The target was EthD domain-containing protein.

Target sequence: MPKVLVLYKTPKSAEAFDKHYMTIHVPLAKKIPGLKSYDISRGPVNGPAGPTNIHLVATLVFDSMPALQAGMGSAEGKAAAGDLPNFADGGVDLYIFDTQDV

Starting minibinder sequence: DPNQRYDVVVQIIIRSPRGDVYIFQSFFGLTRAEAERLRDEIRRDLRRFARRAARRGAEVEFRILLSPRLTEEEGARVVEAFMDRIRELQ

Modelled complex:
């Protein structure tokens, strides 16, 4: 099942980021058609060397690449993407890839 | 204009024997100097990465957009173009 992995980098204000993300962005993103699951990281995002420059990780899952493309290209997907500059002032990376069970 | 802010968008398509990866990176509200430095650094790193990937049988295609702050509509068109490109490769 293909996924969109979203890495939000450290913002100027974690408090402002979290407030906007949870109250405005999440409701917009939940409207994306074809979205099978949507979860976010809790607490600090750590690596083997300790804290990272990543504030929050979101994982969005779709049934197929066509479903992902339709969702992300929809009016709802565009609205979610268009909201990013309002809170993601540390930058944001999206990774899109398919997966297989192991 | 030192008050003008810029956005940088980086779009990367990696096609490999293991599968494809599509990457969309956004950096918002940069000074001109910051945006230019970021663009040049990313271009250099991606060219190096693409050369290494080619030796392993992978193809790397990328675009870097440096623009005055994108409106919501302009941002949506940038995303749509990326999704269209992905669809073409399917």
């Amino acid at each position: 099942m293909p996924k969109v992995l979203v890495l939000y980098k450290t913002p100027k204000s974690a408090e402002a980021f979290d407030k906007h993300y949870m109250t405005i962005h999440v409701p917009l993103a939940k409207k994306i058609p074809g979205l099978k699951s949507y979860d976010i990281s809790r607490g600090p995002v750590n690596g083997p060397a300790g804290p990272t420059n990543i504030h929050l990780v979101a994982t969005l899952v779709f049934d197929s690449m066509p479903a992902l493309q339709a969702g992300m290209g929809s009016a709802e997907g565009k609205a979610a993407a268009g909201d990013l500059p309002n809170f993601a002032d540390g930058g944001v990376d999206l990774y899109i890839f398919d997966t297989q069970d192991v | 204009d030192p008050n003008q802010r810029y956005d940088v968008v980086v779009q990367i398509i990696i096609r490999s024997p293991r599968g494809d990866v599509y990457i969309f990176q956004s950096f918002f509200g940069l000074t001109r100097a910051e945006a230019e430095r970021l663009r040049d650094e990313i271009r250099r790193d991606l060219r190096r990465f693409a050369r290494r990937a080619a030796r392993r049988g992978a193809e790397v295609e990328f675009r870097i957009l440096l623009s005055p702050r994108l409106t919501e509509e302009e941002g949506a068109r940038v995303v749509e173009a990326f999704m269209d490109r992905i669809r073409e490769l399917q």

All structures and binding outcomes described here came from computation, not from measurement.

## Variant 1: V21F

With V21F, the binder came out behind the starting design in the prediction. Val21, in the binder's second strand, had only grazed the target's Ile96 and Phe97, whereas phenylalanine rested against Tyr95 and Phe97. Contact between aromatic rings is often favorable, so the contacts did not explain the loss. The starting design remained the parent.

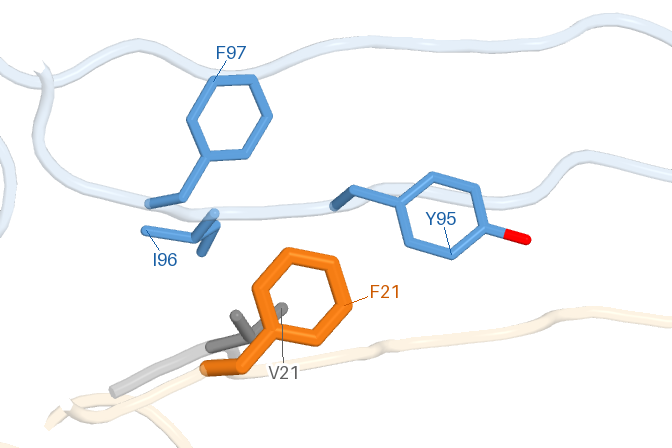
V21F is shown near Tyr95, Ile96 and Phe97, with the old side chain gray, the new one orange and these target residues blue. Here and below, any dashes link polar atoms that lie close in one sampled model; the description keeps to bonds found in a majority of the models.

## Variant 2: F28P and I86L

The calculation strongly disfavored F28P with I86L. In the second strand, Phe28 had covered a nonpolar patch formed by the target's Leu84, Pro85 and Ala88, but proline lay against Gly90 and Gly91 instead. In the binder's second helix, Ile86 had leaned on target Gln69, while leucine only brushed Gln69 and Ile96. Uncovering the patch was a likely cost, and proline generally suits strands poorly, although neither substitution was tested alone. Both were dropped.

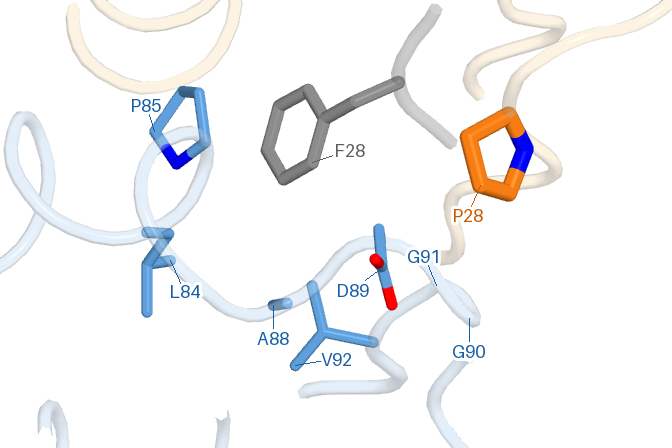
F28P is shown with target Leu84, Pro85, Ala88, Gly90 and Gly91.

## Variant 3: F28M and R87Y

Combining F28M with R87Y gave a far poorer predicted binder, and the parent stood. Met28 met the target's Asp89 in place of Leu84, Pro85 and Ala88. On the binder's helix, Tyr87 made as little contact with target Gln69 as arginine had. Both replacements of Phe28 had thus left the same patch, suggesting that it needed the ring's broad surface, though each came with a second substitution.

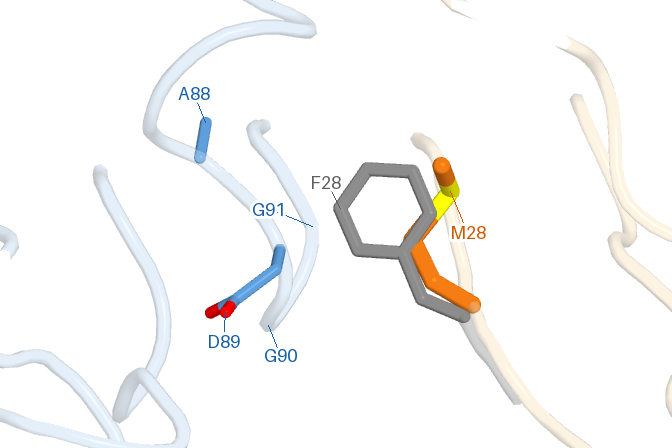
F28M is shown near target Ala88, Asp89, Gly90 and Gly91, with the old binder superimposed on the new pose.

## Variant 4: Y22F and F24M

The modelled interaction got stronger with Y22F and F24M, and this variant became the parent. Both strand positions kept their backbone hydrogen bonds, residue 22 to the target's Ile96 and residue 24 to its Leu94. Phe22 lay against target Met65 and Ile96 just as tyrosine had, and the binder's Met83 gained contact with Ile96. A subtle repacking of nonpolar side chains may have helped, but this comparison could not assign the gain to either substitution.

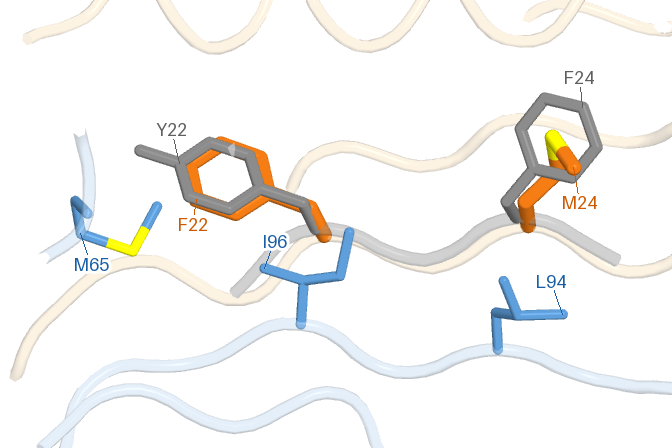
Y22F and F24M are shown beside target Met65, Leu94 and Ile96.

## Variant 5: I23F and R69V

I23F with R69V fell far behind the new parent in the prediction and was not kept. The strand residue Ile23 had rested on the target's Tyr95, and phenylalanine reached both Tyr95 and Asp93. In a binder loop, Val69 lost the faint contact that arginine had made with target Pro85. A ring may have been a poor neighbor for the charged Asp93, but the effects of the two substitutions could not be separated.

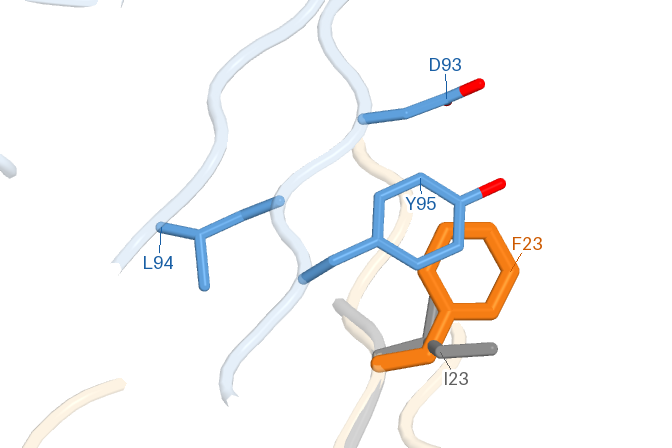
I23F is shown opposite target Asp93, Leu94 and Tyr95.

## Variant 6: I23W and Q25R

The strand substitutions I23W and Q25R made the modelled interaction much weaker. Trp23 kept contact with the target's Tyr95 and added a hydrogen bond to it. Arg25 replaced glutamine's hydrogen bond to target Asp93 with a salt bridge, but also brought positive charge near target Lys9. Elsewhere, the binder's Glu72 approached the similarly charged target Asp83. Repulsion, or the bulk of tryptophan, may have outweighed the new bonds. The parent was retained.

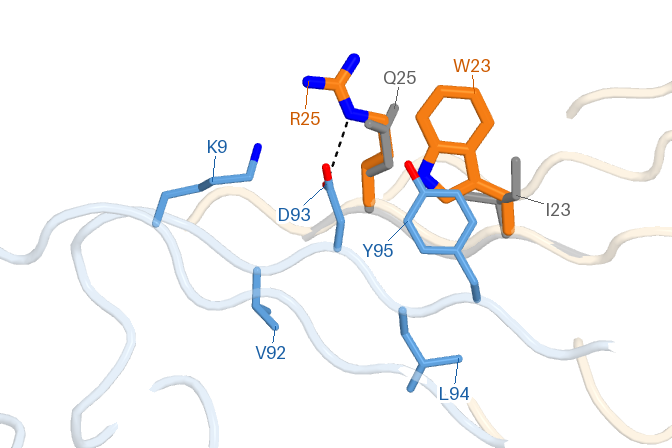
I23W and Q25R are shown with target Lys9, Asp93 and Tyr95.

## Variant 7: I23M and I86S

A much poorer predicted binder resulted from I23M with I86S, so neither was carried forward. Met23 still lay against the target's Tyr95. The small, polar Ser86 gave up most of isoleucine's contact with target Gln69, which the binder's Met83 and Arg87 now engaged. The cost could have come from the smaller helix side chain, from a more flexible strand residue, or from both.

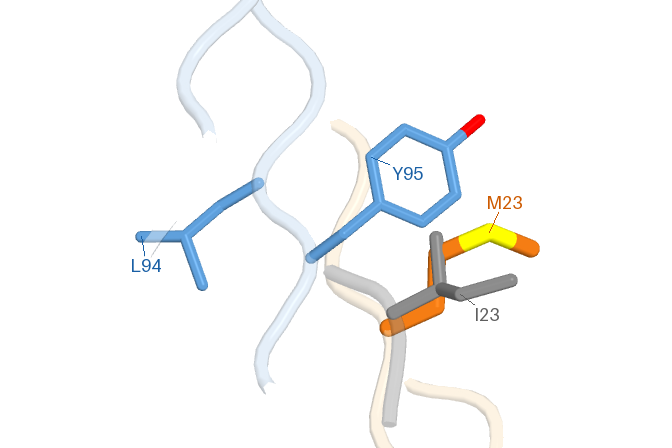
I23M is shown next to target Leu94 and Tyr95.

## Variant 8: F22Y

Restoring tyrosine through F22Y left the prediction about level with the parent, which kept Phe22. Either ring contacted the target's Met65 and Ile96, and the backbone hydrogen bond to Ile96 persisted. The hydroxyl therefore seemed to matter little. By inference, the gain in variant 4 owed more to F24M than to Y22F.

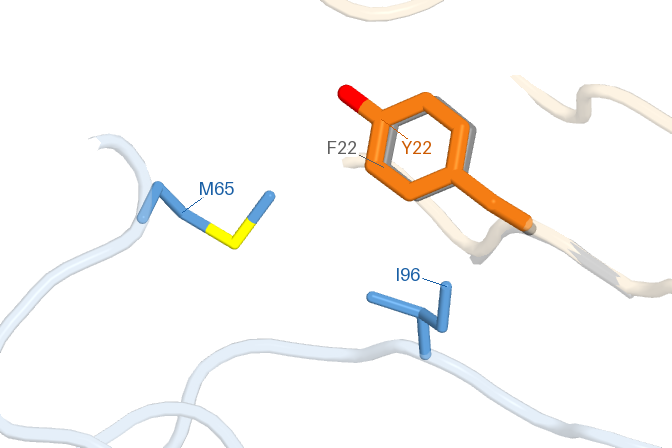
F22Y is shown beside target Met65 and Ile96.

## Variant 9: I23Y

On its own, I23Y was strongly disfavored by the calculation, and Ile23 stayed. Tyrosine touched the target's Asp93 as well as Tyr95, much as phenylalanine had. This single substitution showed that position 23 was itself sensitive. All four replacements tried there kept contact with Tyr95, but none had isoleucine's branched beta carbon. That compact shape favors strand geometry and may have helped hold the binder's strand in place against the target's.

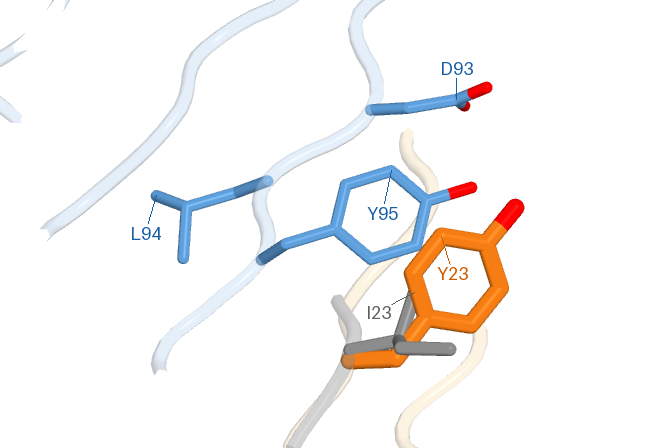
I23Y is shown opposite target Asp93, Leu94 and Tyr95.

## Variant 10: D20F and I86Y

With D20F and I86Y, the modelled interaction weakened greatly, and both were set aside. Phe20 lost the light contact that aspartate had made from the strand to the target's Ile96 and Phe97. Tyr86 reached target Met65 in addition to Gln69, while the binder's Phe22 no longer nestled against Ile96. The larger helix residue may have disturbed that packing, and Phe20 added hydrophobic surface with no steady partner on the target.

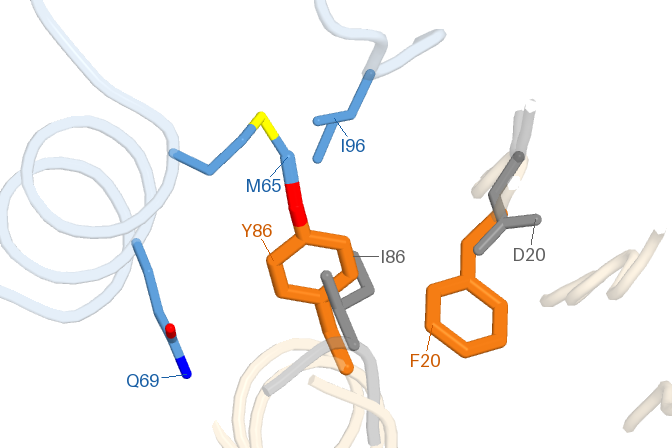
D20F and I86Y are shown with target Met65, Gln69 and Ile96.

## Variant 11: M24F and V79F

M24F together with V79F came out ahead in the prediction and became the parent. Residue 24, a phenylalanine once more, kept its backbone hydrogen bond to the target's Leu94. On the binder's helix, Val79 had scarcely reached target Met72 and Ala81, whereas Phe79 settled against both and against Leu94. The binder's Glu72 also gained a hydrogen bond to target Asn86, though it came near the negative Asp83. Filling the nonpolar space between the target's helices and strand was a plausible source of the gain, but V79F was not tested alone.

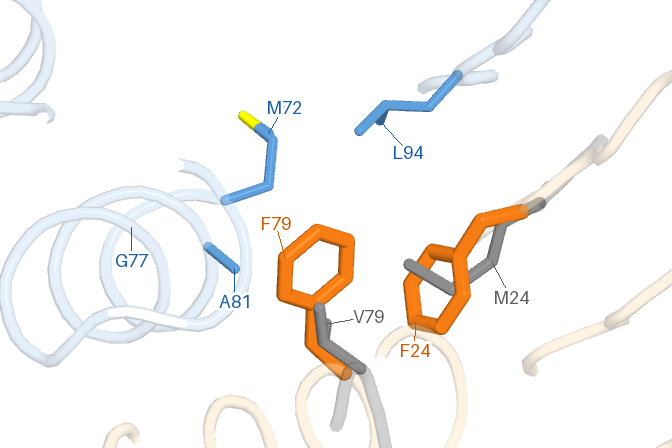
M24F and V79F are shown among target Met72, Gly77, Ala81 and Leu94.

## Variant 12: Q25P and I86L

The calculation disfavored Q25P with I86L, leaving the parent in place. Pro25 lost glutamine's hydrogen bond to the target's Asp93 and only skimmed Val92 and Asp93. Leu86 contacted target Gln69 and Ile96 but lacked the hydrogen bond that the Ile86 backbone had made to Gln69. The binder's Phe79 also slipped off target Leu94. Proline may have distorted the paired strand, although either substitution could have contributed.

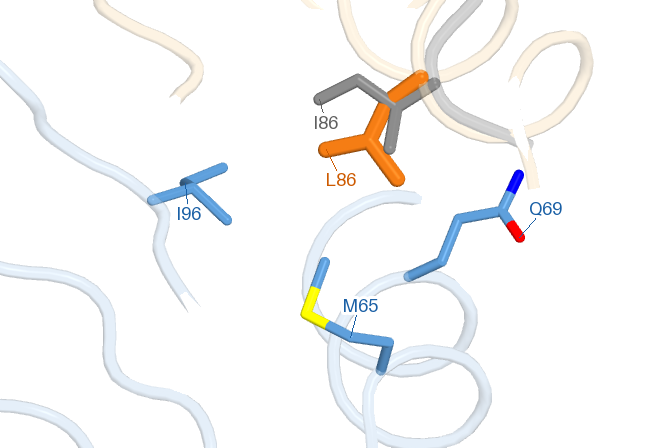
I86L is shown near target Met65, Gln69 and Ile96.

## Variant 13: F79K

The single substitution F79K produced a far poorer predicted binder and was discarded. Lysine kept contact with the target's Ala81 but not with Met72 or Leu94, and the binder's Glu72 lost its hydrogen bond to target Asn86. A slender, charged side chain was probably ill suited to this nonpolar recess, since moving a charge out of water is costly. The result supported the importance of hydrophobic packing at position 79.

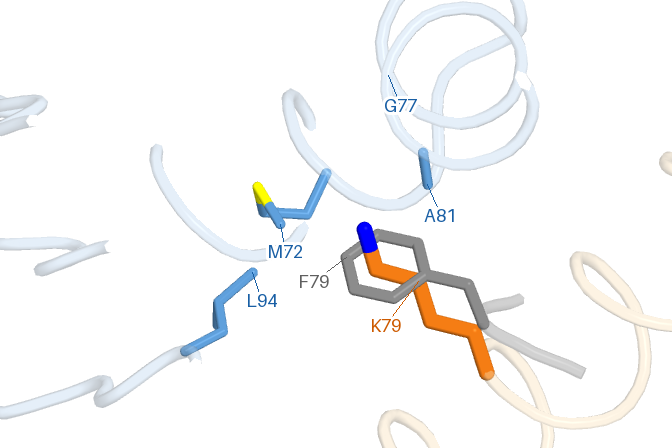
F79K is shown among target Met72, Gly77, Ala81 and Leu94.

## Variant 14: D20N and R87K

D20N and R87K left the modelled interaction essentially unchanged, and neither was adopted. Asn20, like aspartate, made only glancing contact with the target's Ile96 and Phe97, so its charge seemed unimportant. Lys87 engaged target Gln69 more fully than arginine had, while the binder's Ile86 lost its hold on that residue. The helix appeared to have traded one set of contacts for a comparable one.

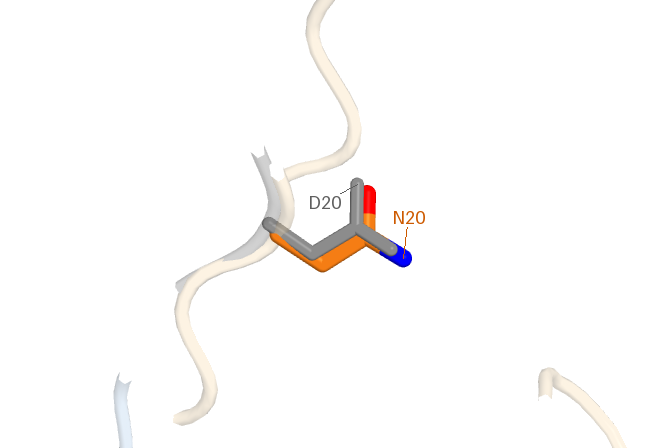
D20N is shown with no target residue close enough to be drawn.

## Variant 15: G75Y

G75Y was favored by the calculation and entered the parent. Gly75, in the binder's second helix, had made no lasting contact with the target. Tyrosine spread across target Ala81, Leu84 and Pro85, linking the surfaces covered by the binder's Phe28 and Phe79. The binder's Glu72 was also no longer close to target Asp83. Farther along, binder Arg87 took over from Ile86 against Gln69, and Gln90 reached target Met65. The gain probably reflected added nonpolar burial, perhaps aided by removing a flexible glycine from a helix.

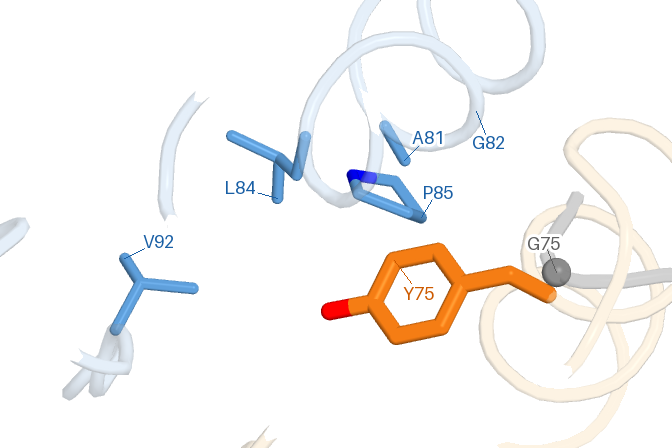
G75Y is shown with target Ala81, Gly82, Leu84, Pro85 and Val92.

## Variant 16: F79M and D84N

F79M with D84N was about as good a predicted binder as the parent, which was retained. Met79 kept contact with the target's Ala81 and Leu94 but not Met72. On the same binder helix, Asn84 lost aspartate's marginal contact with target Gln69. Set beside the lysine result, this suggested that position 79 needed a nonpolar side chain long enough to reach Leu94, and that a ring was optional.

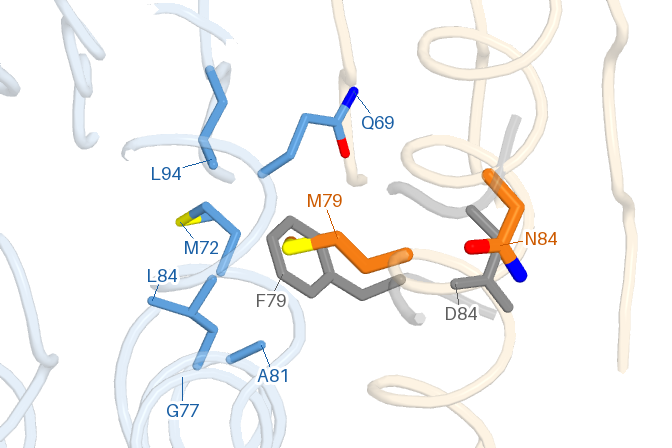
F79M and D84N are shown with target Gln69, Met72, Ala81 and Leu94.

## Variant 17: Q25R and Q90Y

The calculation showed no clear preference between the parent and a variant carrying Q25R and Q90Y, so the parent stood. Arg25 again exchanged a hydrogen bond for a salt bridge with the target's Asp93 while approaching its Lys9, and attraction and repulsion may have cancelled. At the binder's end, Tyr90 touched target Met65 as glutamine had. Arginine being tolerated here pointed to I23W as the main liability in variant 6, although the parents and accompanying substitutions differed.

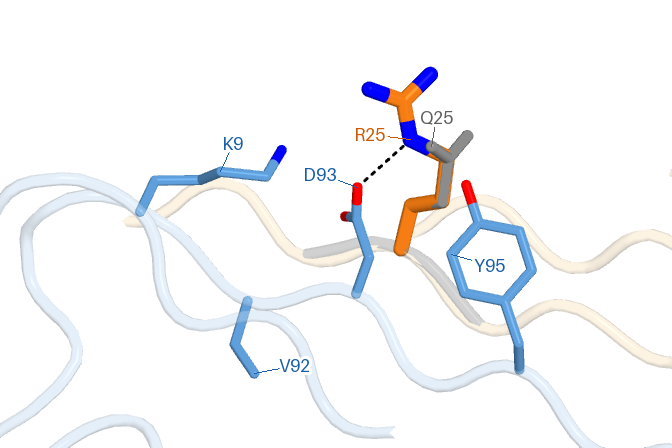
Q25R is shown near target Lys9, Val92, Asp93 and Tyr95.

## The resulting design

Variant 15 was the best overall. It differed from the start by Y22F, G75Y and V79F, came out far ahead of it in the prediction, and had a confidently modelled interface.

Final sequence: DPNQRYDVVVQIIIRSPRGDVFIFQSFFGLTRAEAERLRDEIRRDLRRFARRAARRGAEVEFRILLSPRLTEEEYARVFEAFMDRIRELQ

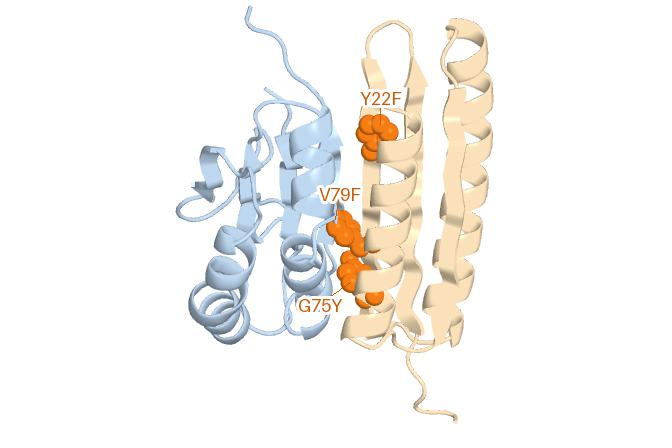
The whole final complex is shown with the target pale blue, the binder pale orange and the side chains changed by Y22F, G75Y and V79F as orange spheres.

## What the target wanted

The predictions favored a binder strand paired with the target's, with backbone hydrogen bonds from positions 22, 24 and 26 to target Ile96, Leu94 and Val92. Along it, they favored phenylalanine or tyrosine at 22 against Met65 and Ile96, isoleucine at 23 against Tyr95, and phenylalanine at 28 over Leu84, Pro85 and Ala88. Position 24 accepted methionine or phenylalanine, and position 25 suited a polar partner for Asp93, with no evident advantage in a positive charge.

On the binder's helix, the calculation favored large, mostly nonpolar side chains: tyrosine at 75 over target Ala81, Leu84 and Pro85, and phenylalanine or methionine at 79 reaching Leu94. Around them, the binder's Met83 lay against target Met72 and Ile96, Glu80 formed a salt bridge with target Lys78, and Glu72 hydrogen-bonded to target Asn86, though these three positions were never varied.

The predictions most clearly disfavored lysine at 79, tyrosine at 23 and, less severely, phenylalanine at 21. Paired substitutions also argued against other replacements of Ile23, loss of Phe28 and proline in the strand. Added bulk was favored where it covered open nonpolar surface on the target, but extra contacts alone did not ensure a better predicted binder.